Minibinder design against UPF0178 protein PP_5221

Target sequence: MRVWIDADACPKAAKDLIVKFALKRKFEVVMVAGQAVAKPAFAIVRLIVVPSGMDAADDYIVEHAVPGELVICSDVPLADRLVKKGVAALDPRGREFDERNMGDRLAARNLFTELREQGQVGGGQAAYGEREKQAFANALDRIIARLSKG

Starting binder: MEELMDEIMDKALDAHFAVVDIVGQEPSLSEEEKERILEEALKIVRAAAIRKGLALGVSEEFIKRYRRKLFEFDEEAGKLLEEVLEEEERRRQ

Modelled complex:
């Protein structure tokens, strides 16, 4: 079983937690990035560089992740593609994507994008602190346990 | 004993992650040099964690059972654990 990360989009604190979990729960971590980045020197942490083009990392992840694996992502369109092929998708803030909530998530994302383009809201994101780390850790633990059982 | 080793290991991992950040930001290093430095740094951090456990009274037997959390996934890490334990045995004699 593998856990996939878009290394350019995942918060550092979340990446560090995923590696700590991988050492305890014994799963492989695949980091996908648009350019070479330094990674922890563990054999279970692999880096795949997919240069050039917007969405190249996303396309690589969707192509290679299989049912029974997990992708850490905050991009709703990417999560939709993954869930539709049976791959688990988890937001770094601890929210798992599923078919029930995907339509609402996509609609909210599209509305927020439209409002930002009209100047109605800023483009900033919420801070990533201890509450967010704990929520992510709890969700990650639950999902890894579920996927390991079958 | 497991809780003590868990605390030691948690700090050791944070130390390694910090080195990853520092080395990764160094423009004068090639990607090959960065990888080599990080592999050596991890060996040092793992050895330091073992020595700290011994210094705090964690038994050698317990550290051997705990090694899955320190040296998991590859044969090289397992060999490092054995080397550190042998080295500490010689120092005590």
């Amino acid at each position: 079983m593998r856990v996939w990360i878009d290394a350019d989009a995942c918060p550092k604190a979340a990446k560090d937690l995923i590696v700590k979990f991988a050492l305890k729960r014994k799963f492989e971590v695949v980091m996908v990035a648009g350019q070479a980045v330094a990674k922890p020197a563990f054999a279970i942490v692999r880096l795949i560089v997919v240069p050039s083009g917007m969405d190249a990392a996303d396309d690589y992840i969707v192509e290679h992740a299989v049912p029974g694996e997990l992708v850490i992502c905050s991009d709703v369109p990417l999560a939709d593609r993954l869930v539709k092929k049976g791959v688990a998708a988890l937001d770094p803030r601890g929210r798992e994507f599923d078919e029930r909530n995907m339509g609402d998530r996509l609609a909210a994302r599209n509305l927020f994008t439209e409002l930002r383009e009209q100047g109605q809201v800023g483009g900033g994101q919420a801070a990533y602190g201890e509450r967010e780390k704990q929520a992510f850790a709890n969700a990650l633990d639950r999902i890894i346990a579920r996927l390991s059982k079958g | 004993m497991e809780e003590l080793m868990d605390e030691i290991m948690d700090k050791a991992l944070d130390a390694h992650f910090a080195v990853v950040d520092i080395v990764g930001q160094e423009p004068s290093l090639s990607e090959e040099e960065k990888e080599r430095i990080l592999e050596e740094a991890l060996k040092i951090v793992r050895a330091a964690a073992i020595r700290k456990g011994l210094a705090l009274g964690v038994s050698e037997e317990f550290i051997k059972r705990y090694r899955r959390k320190l040296f998991e996934f590859d044969e090289e890490a397992g060999k490092l654990l054995e080397e550190v334990l042998e080295e500490e045995e010689r120092r005590r004699q």

All structures and outcomes here are computed, and none has been checked by experiment.

1. What happens when the starting binder takes Asp10 to Ile in helix 1 and Leu42 to Met in helix 2? Prediction: The design is expected to be a much weaker binder, with no reliable docking position. Asp10 forms a salt bridge with target Lys20, which uncharged Ile cannot do, and Leu42 rests against target Ala41 and Phe42. Either mutation could be responsible.

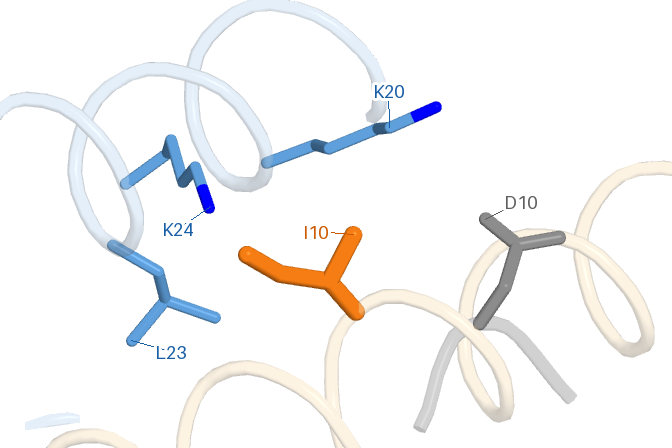
Asp10 to Ile near target Lys20, Leu23 and Lys24, with the old side chain gray, the new one orange and the target blue. Here and below, any dashes link polar atoms that lie close in one sampled model; a bond that most other predictions lack is treated as absent in the text.

2. How does the starting binder fare with Leu13 to Phe in helix 1 and Asp74 to Trp in a loop? Prediction: The pair is predicted to be very harmful, leaving the binding mode uncertain. Leu13 nestles among target Lys20, Leu23 and Phe42, where a rigid ring may not fit. Asp74 has no consistent contact here, so the contacts say little about Trp.

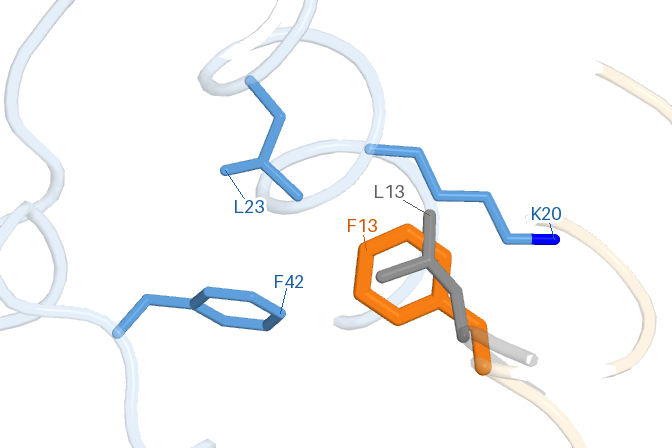
Leu13 to Phe, overlaid on the earlier pose, with target Lys20, Leu23 and Phe42.

3. What about Gly24 to Asn in helix 1 with Arg67 to Tyr in helix 3? Prediction: This is a far better predicted binder and becomes the parent sequence, the base for further mutations. Gly24 only grazes target Ala38, whereas Asn lies against it and hydrogen-bonds to its backbone, as an amide is well suited to do. Position 67 makes no lasting contact before or after, but nearby Lys69 and Leu70 now reach target Lys26 and Leu23, respectively. Both mutations may contribute.

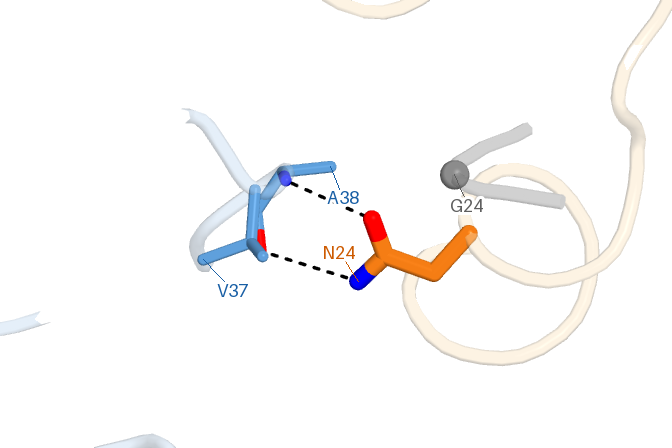
Gly24 to Asn beside target Val37 and Ala38.

4. What follows from His16 to Phe in helix 1 and Phe71 to Asp in helix 3? Prediction: A much weaker binder is expected, and no dependable complex emerges. His16 touches target Pro40 and Phe42 and hydrogen-bonds to the Ala41 backbone, a bond that a Phe side chain cannot make. Phe71 covers target Leu23 and Phe42, a greasy surface that probably suits a charge poorly.

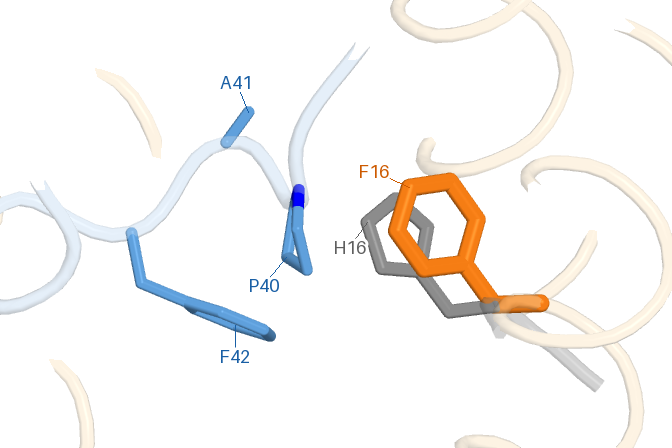
His16 to Phe next to target Pro40, Ala41 and Phe42.

5. How do Asp14 to Glu and His16 to Ser, both in helix 1, compare with the parent sequence? Prediction: They are predicted to be very harmful together, and the binder cannot be placed with confidence. Glu keeps the charge that pairs Asp14 with target Lys20, though on a longer arm. Ser may be too short to replace the ring and hydrogen bond of His16.

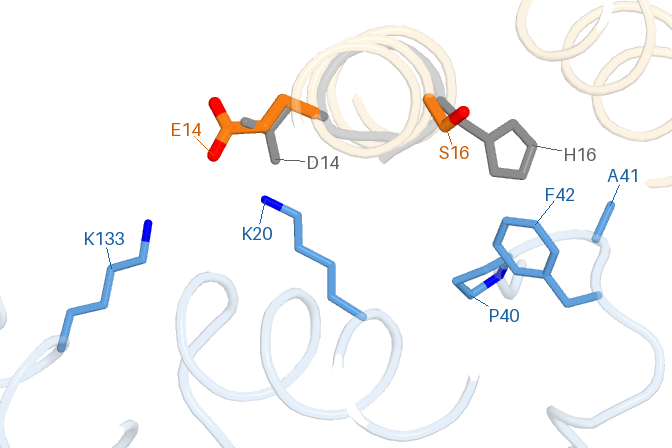
His16 to Ser and Asp14 to Glu, overlaid on the earlier pose, with target Lys20, Pro40, Ala41 and Phe42.

6. What is the effect of Glu31 to Lys in helix 2 and Glu76 to Ile in helix 4? Prediction: The design is expected to be a stronger binder, and it is the new parent sequence. Position 31 gives up its contact with target Ala36. Ile76, however, settles onto target Ala41, Phe42 and Ala43, which Glu did not steadily reach and which plausibly prefer a nonpolar partner. Binder Asp74 also gains contact with target Phe42 and a hydrogen bond to the Ala43 backbone.

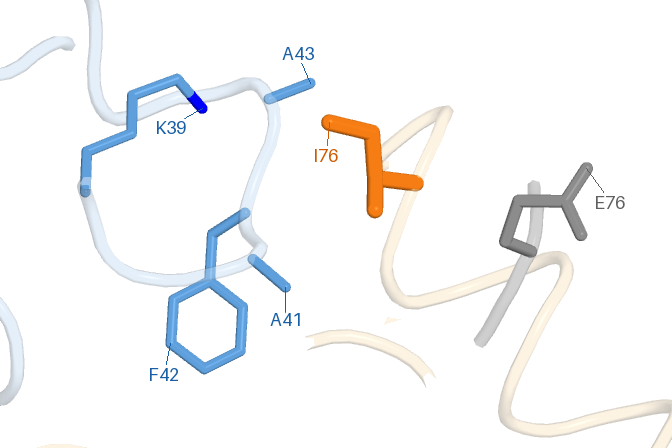
Glu76 to Ile, with the old binder overlaid on the new pose, near target Ala41, Phe42 and Ala43.

7. What comes of Phe71 to Gly in helix 3 and Glu75 to Trp in helix 4? Prediction: The result is a far poorer predicted binder. Gly abandons target Leu23 and Phe42 and only brushes Lys26, while Trp finds no steady partner where Glu skimmed target Ala43. Binder Asp74 loses its hydrogen bond too, suggesting that the Phe71 ring helps position the neighboring loop.

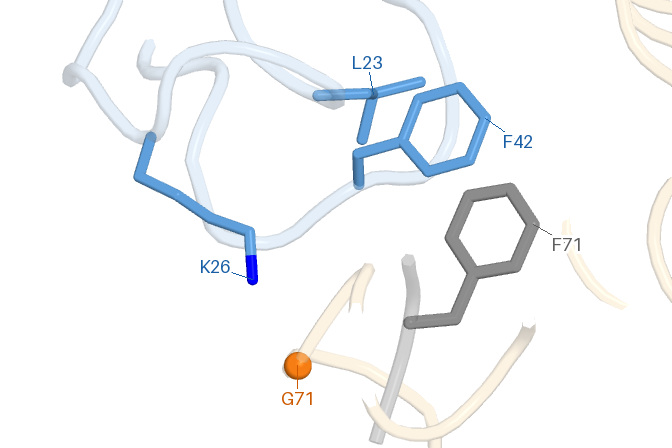
Phe71 to Gly with target Leu23, Lys26 and Phe42.

8. How does the binder respond to Phe17 to Gln in helix 1 and Ala77 to Met in helix 4? Prediction: It is expected to be much weaker, with no trustworthy binding arrangement. Phe17 spans target Asp16, Val19, Lys20 and Pro40, a broad surface that polar Gln probably covers badly. Ala77 already touches target Phe42, so the larger Met may crowd it.

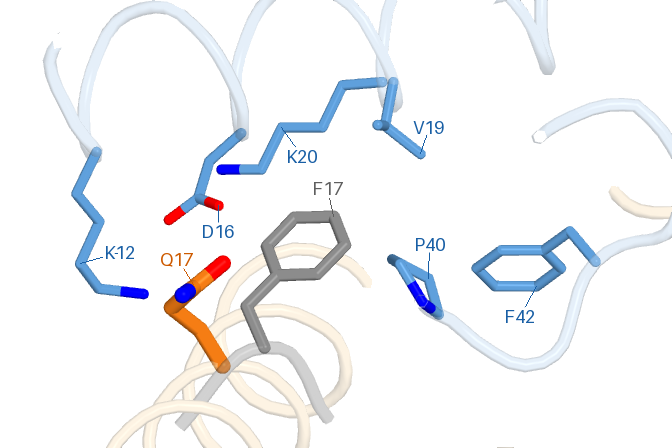
Phe17 to Gln, overlaid on the earlier pose, among target Asp16, Val19, Lys20 and Pro40.

9. What do Lys69 to Glu and Phe71 to Val do in helix 3? Prediction: The combination is predicted to be very harmful. Position 69 keeps its hydrogen bond to target Lys26, since that uses the binder's backbone, though Leu70 loses its own. Val71 scarcely reaches target Leu23 and misses Phe42, so being nonpolar may not be enough here.

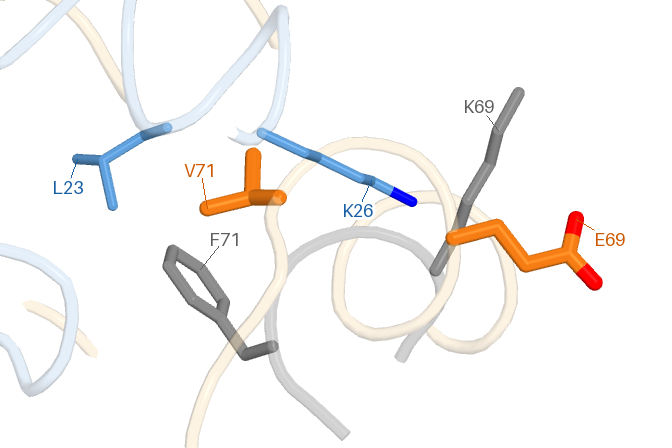
Phe71 to Val and Lys69 to Glu, with the old binder overlaid on the new pose, near target Leu23 and Lys26.

10. And if Phe71 to Val is paired with Leu13 to Ile in helix 1? Prediction: This is a much poorer predicted binder. Ile13 retains the contacts of Leu with target Lys20, Leu23 and Phe42. Val71 makes none consistently, and binder Leu70 and Asp74 lose hydrogen bonds, making position 71 the likelier cause.

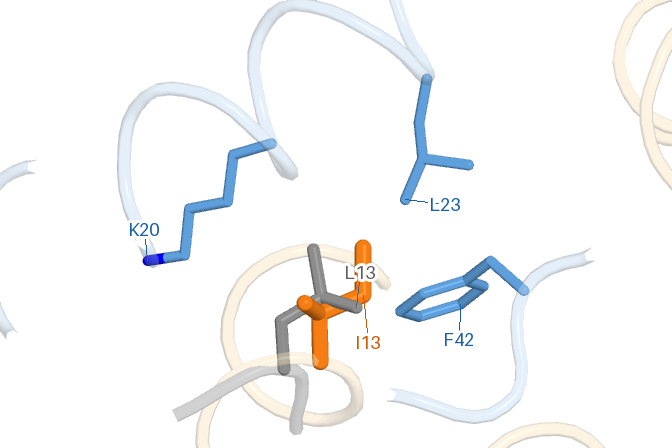
Leu13 to Ile against target Lys20, Leu23 and Phe42.

11. What results from Phe17 to Glu and Ala18 to Asp in helix 1? Prediction: The design is expected to be a far weaker binder, and its placement is unresolved. Glu removes the ring from target Val19 and Pro40 and may repel target Asp16. Ala18 has no regular target contact, but Asp there could destabilize the helix.

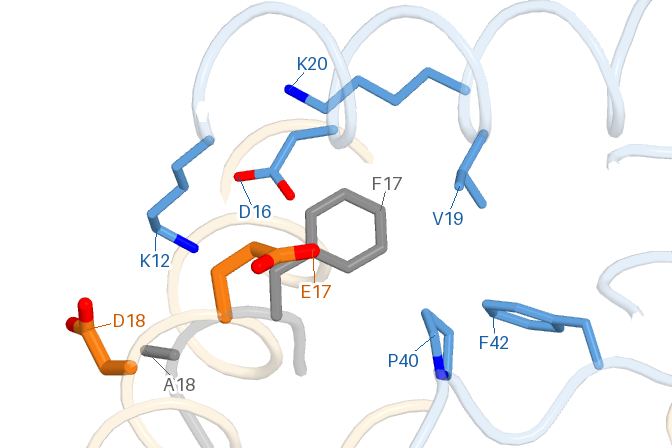
Phe17 to Glu and Ala18 to Asp, overlaid on the earlier pose, with target Asp16, Val19, Lys20 and Pro40.

12. How do Arg46 to Met in helix 2, Phe73 to Lys in the loop and Glu75 to Arg in helix 4 fare together? Prediction: They are predicted to be helpful, and all three enter the parent sequence. Lys73 lies against target Lys26, where Phe had no stable contact, and Arg75 turns a glancing touch of target Ala43 into a fuller one. Their long carbon chains may supply this packing. Met46 drops a marginal contact with target Phe42, and binder Asp10 loses its salt bridge to target Lys20. No mutation can be credited alone.

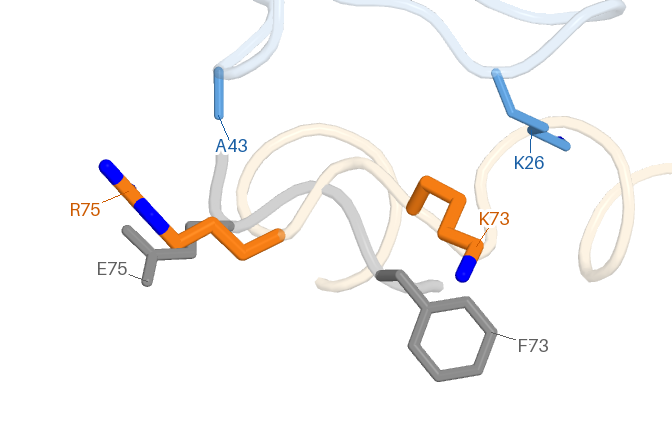
Phe73 to Lys and Glu75 to Arg beside target Lys26 and Ala43.

13. What happens with Asp10 to Ser in helix 1 and Asp74 to Ser in the loop? Prediction: A much weaker binder is expected. Asp10, now salt-bridged to target Lys24, gives way to a Ser that hydrogen-bonds to target Lys20. Asp74 lies along target Phe42, Ala43 and Ile44 and hydrogen-bonds to the backbone of the last two, while Ser keeps only the Phe42 contact. Its shorter reach may explain the lost bonds.

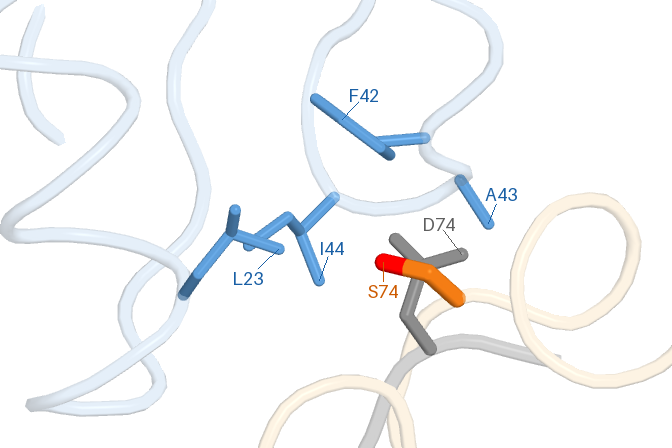
Asp74 to Ser near target Phe42, Ala43 and Ile44.

14. What about Ser28 to Asp in a loop and Leu70 to Met in helix 3? Prediction: The pair is predicted to be harmless but brings no clear gain, so the parent sequence stays. Position 28 has no persistent target contact either way. Met70 lets go of target Lys24 but preserves the Leu23 contact and its backbone hydrogen bond to Lys26, consistent with one nonpolar chain standing in for another.

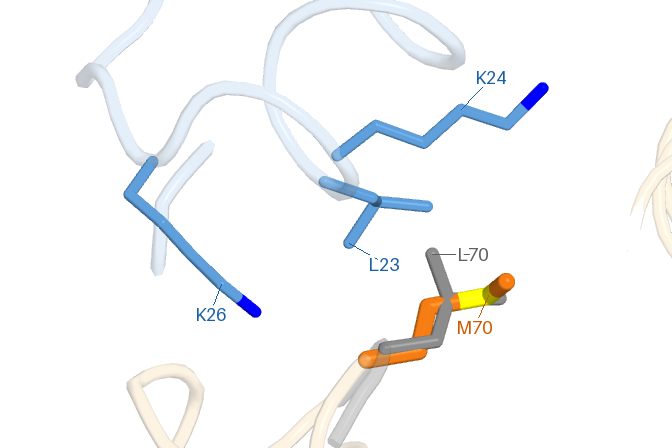
Leu70 to Met with target Leu23, Lys24 and Lys26.

15. How do the loop mutations Lys73 to Tyr and Asp74 to Leu turn out? Prediction: They give a far poorer predicted binder. Tyr73 keeps the contact with target Lys26, adds Ile44 and forms a backbone-to-backbone hydrogen bond with Ala43. Leu74 touches target Leu23 and Phe42 but lacks both hydrogen bonds of Asp, a loss the new contacts apparently cannot offset.

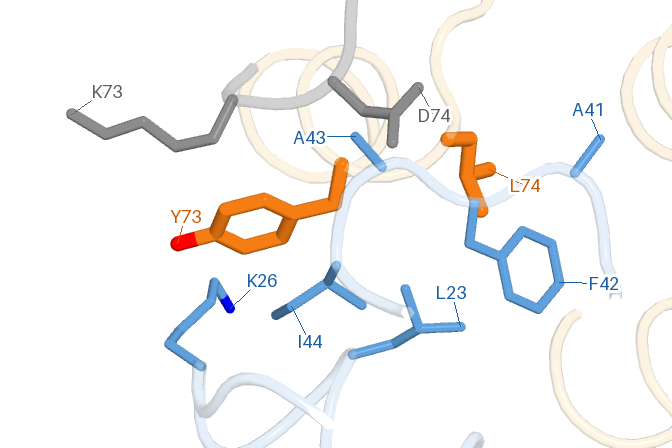
Asp74 to Leu and Lys73 to Tyr, with the old binder overlaid on the new pose, near target Leu23, Lys26, Phe42, Ala43 and Ile44.

16. What is the outcome of Asp74 to Ile in the loop and Arg75 to Val in helix 4? Prediction: These mutations are predicted to be very harmful. Ile74 holds on to target Phe42 alone, without the hydrogen bonds to Ala43 and Ile44, and Val75 hardly reaches the Ala43 that Arg rested on. Exposed backbone on this target loop seems to call for a polar partner.

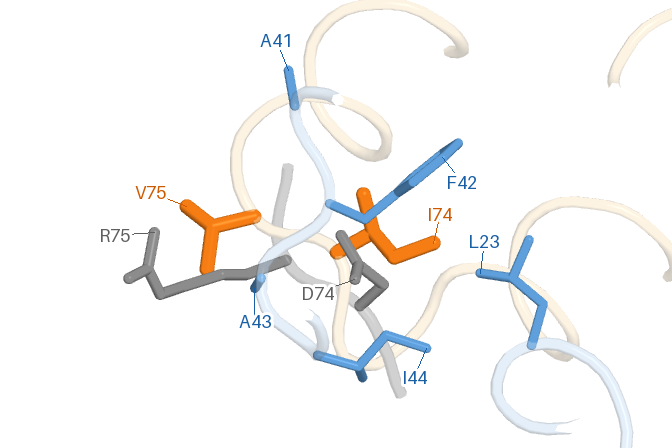
Asp74 to Ile and Arg75 to Val beside target Phe42, Ala43 and Ile44.

17. What do Asp6 to Gln in helix 1 and Phe71 to Asp in helix 3 produce? Prediction: The design is expected to be a much weaker binder. Position 6 only skims target Lys24 as either residue. Asp71 leaves target Leu23 and Phe42, and binder Lys69 loses its backbone hydrogen bond to target Lys26, again pointing to the missing ring.

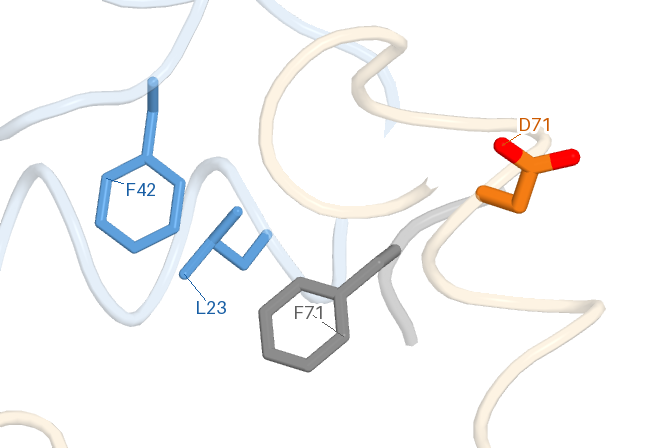
Phe71 to Asp near target Leu23 and Phe42.

Design 12 is the best overall, a far better predicted binder than the start, with a confidently modelled interface. It carries Gly24 to Asn, Glu31 to Lys, Arg46 to Met, Arg67 to Tyr, Phe73 to Lys, Glu75 to Arg and Glu76 to Ile.

Final binder: MEELMDEIMDKALDAHFAVVDIVNQEPSLSKEEKERILEEALKIVMAAAIRKGLALGVSEEFIKRYYRKLFEKDRIAGKLLEEVLEEEERRRQ

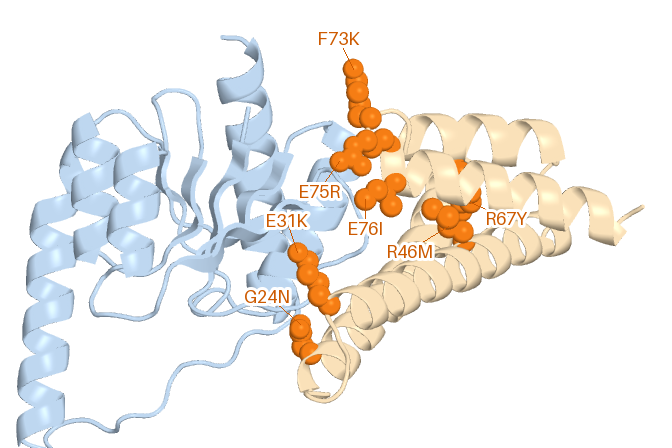
The final complex, with the target pale blue, the binder pale orange and side chains that differ from the start as orange spheres.

The predictions favor nonpolar cover for target Val19, Leu23, Pro40 and Phe42, supplied by binder Phe17, Phe71, Leu13 and Val20, with Leu42 and a small Ala77 alongside. They favor polar partners for the target's loop backbone: binder Asn24 for Ala38, His16 for Ala41, and Asp74 for Ala43 and Ile44. Acidic binder residues 10, 14, 21 and 72 pair with target Lys24, Lys20, Lys12 and Lys26, respectively. At the edge, binder Lys73 rests on target Lys26, Arg75 and Ile76 rest on Ala43, and position 70 appears to accept Leu or Met.

The predictions argue against smaller or polar replacements for binder Phe17 and Phe71, and against giving up the hydrogen bonds of His16 or Asp74, even for extra nonpolar contact. Because every design changes several residues at once, these preferences are inferences, best supported where a pattern recurs, as at positions 71 and 74.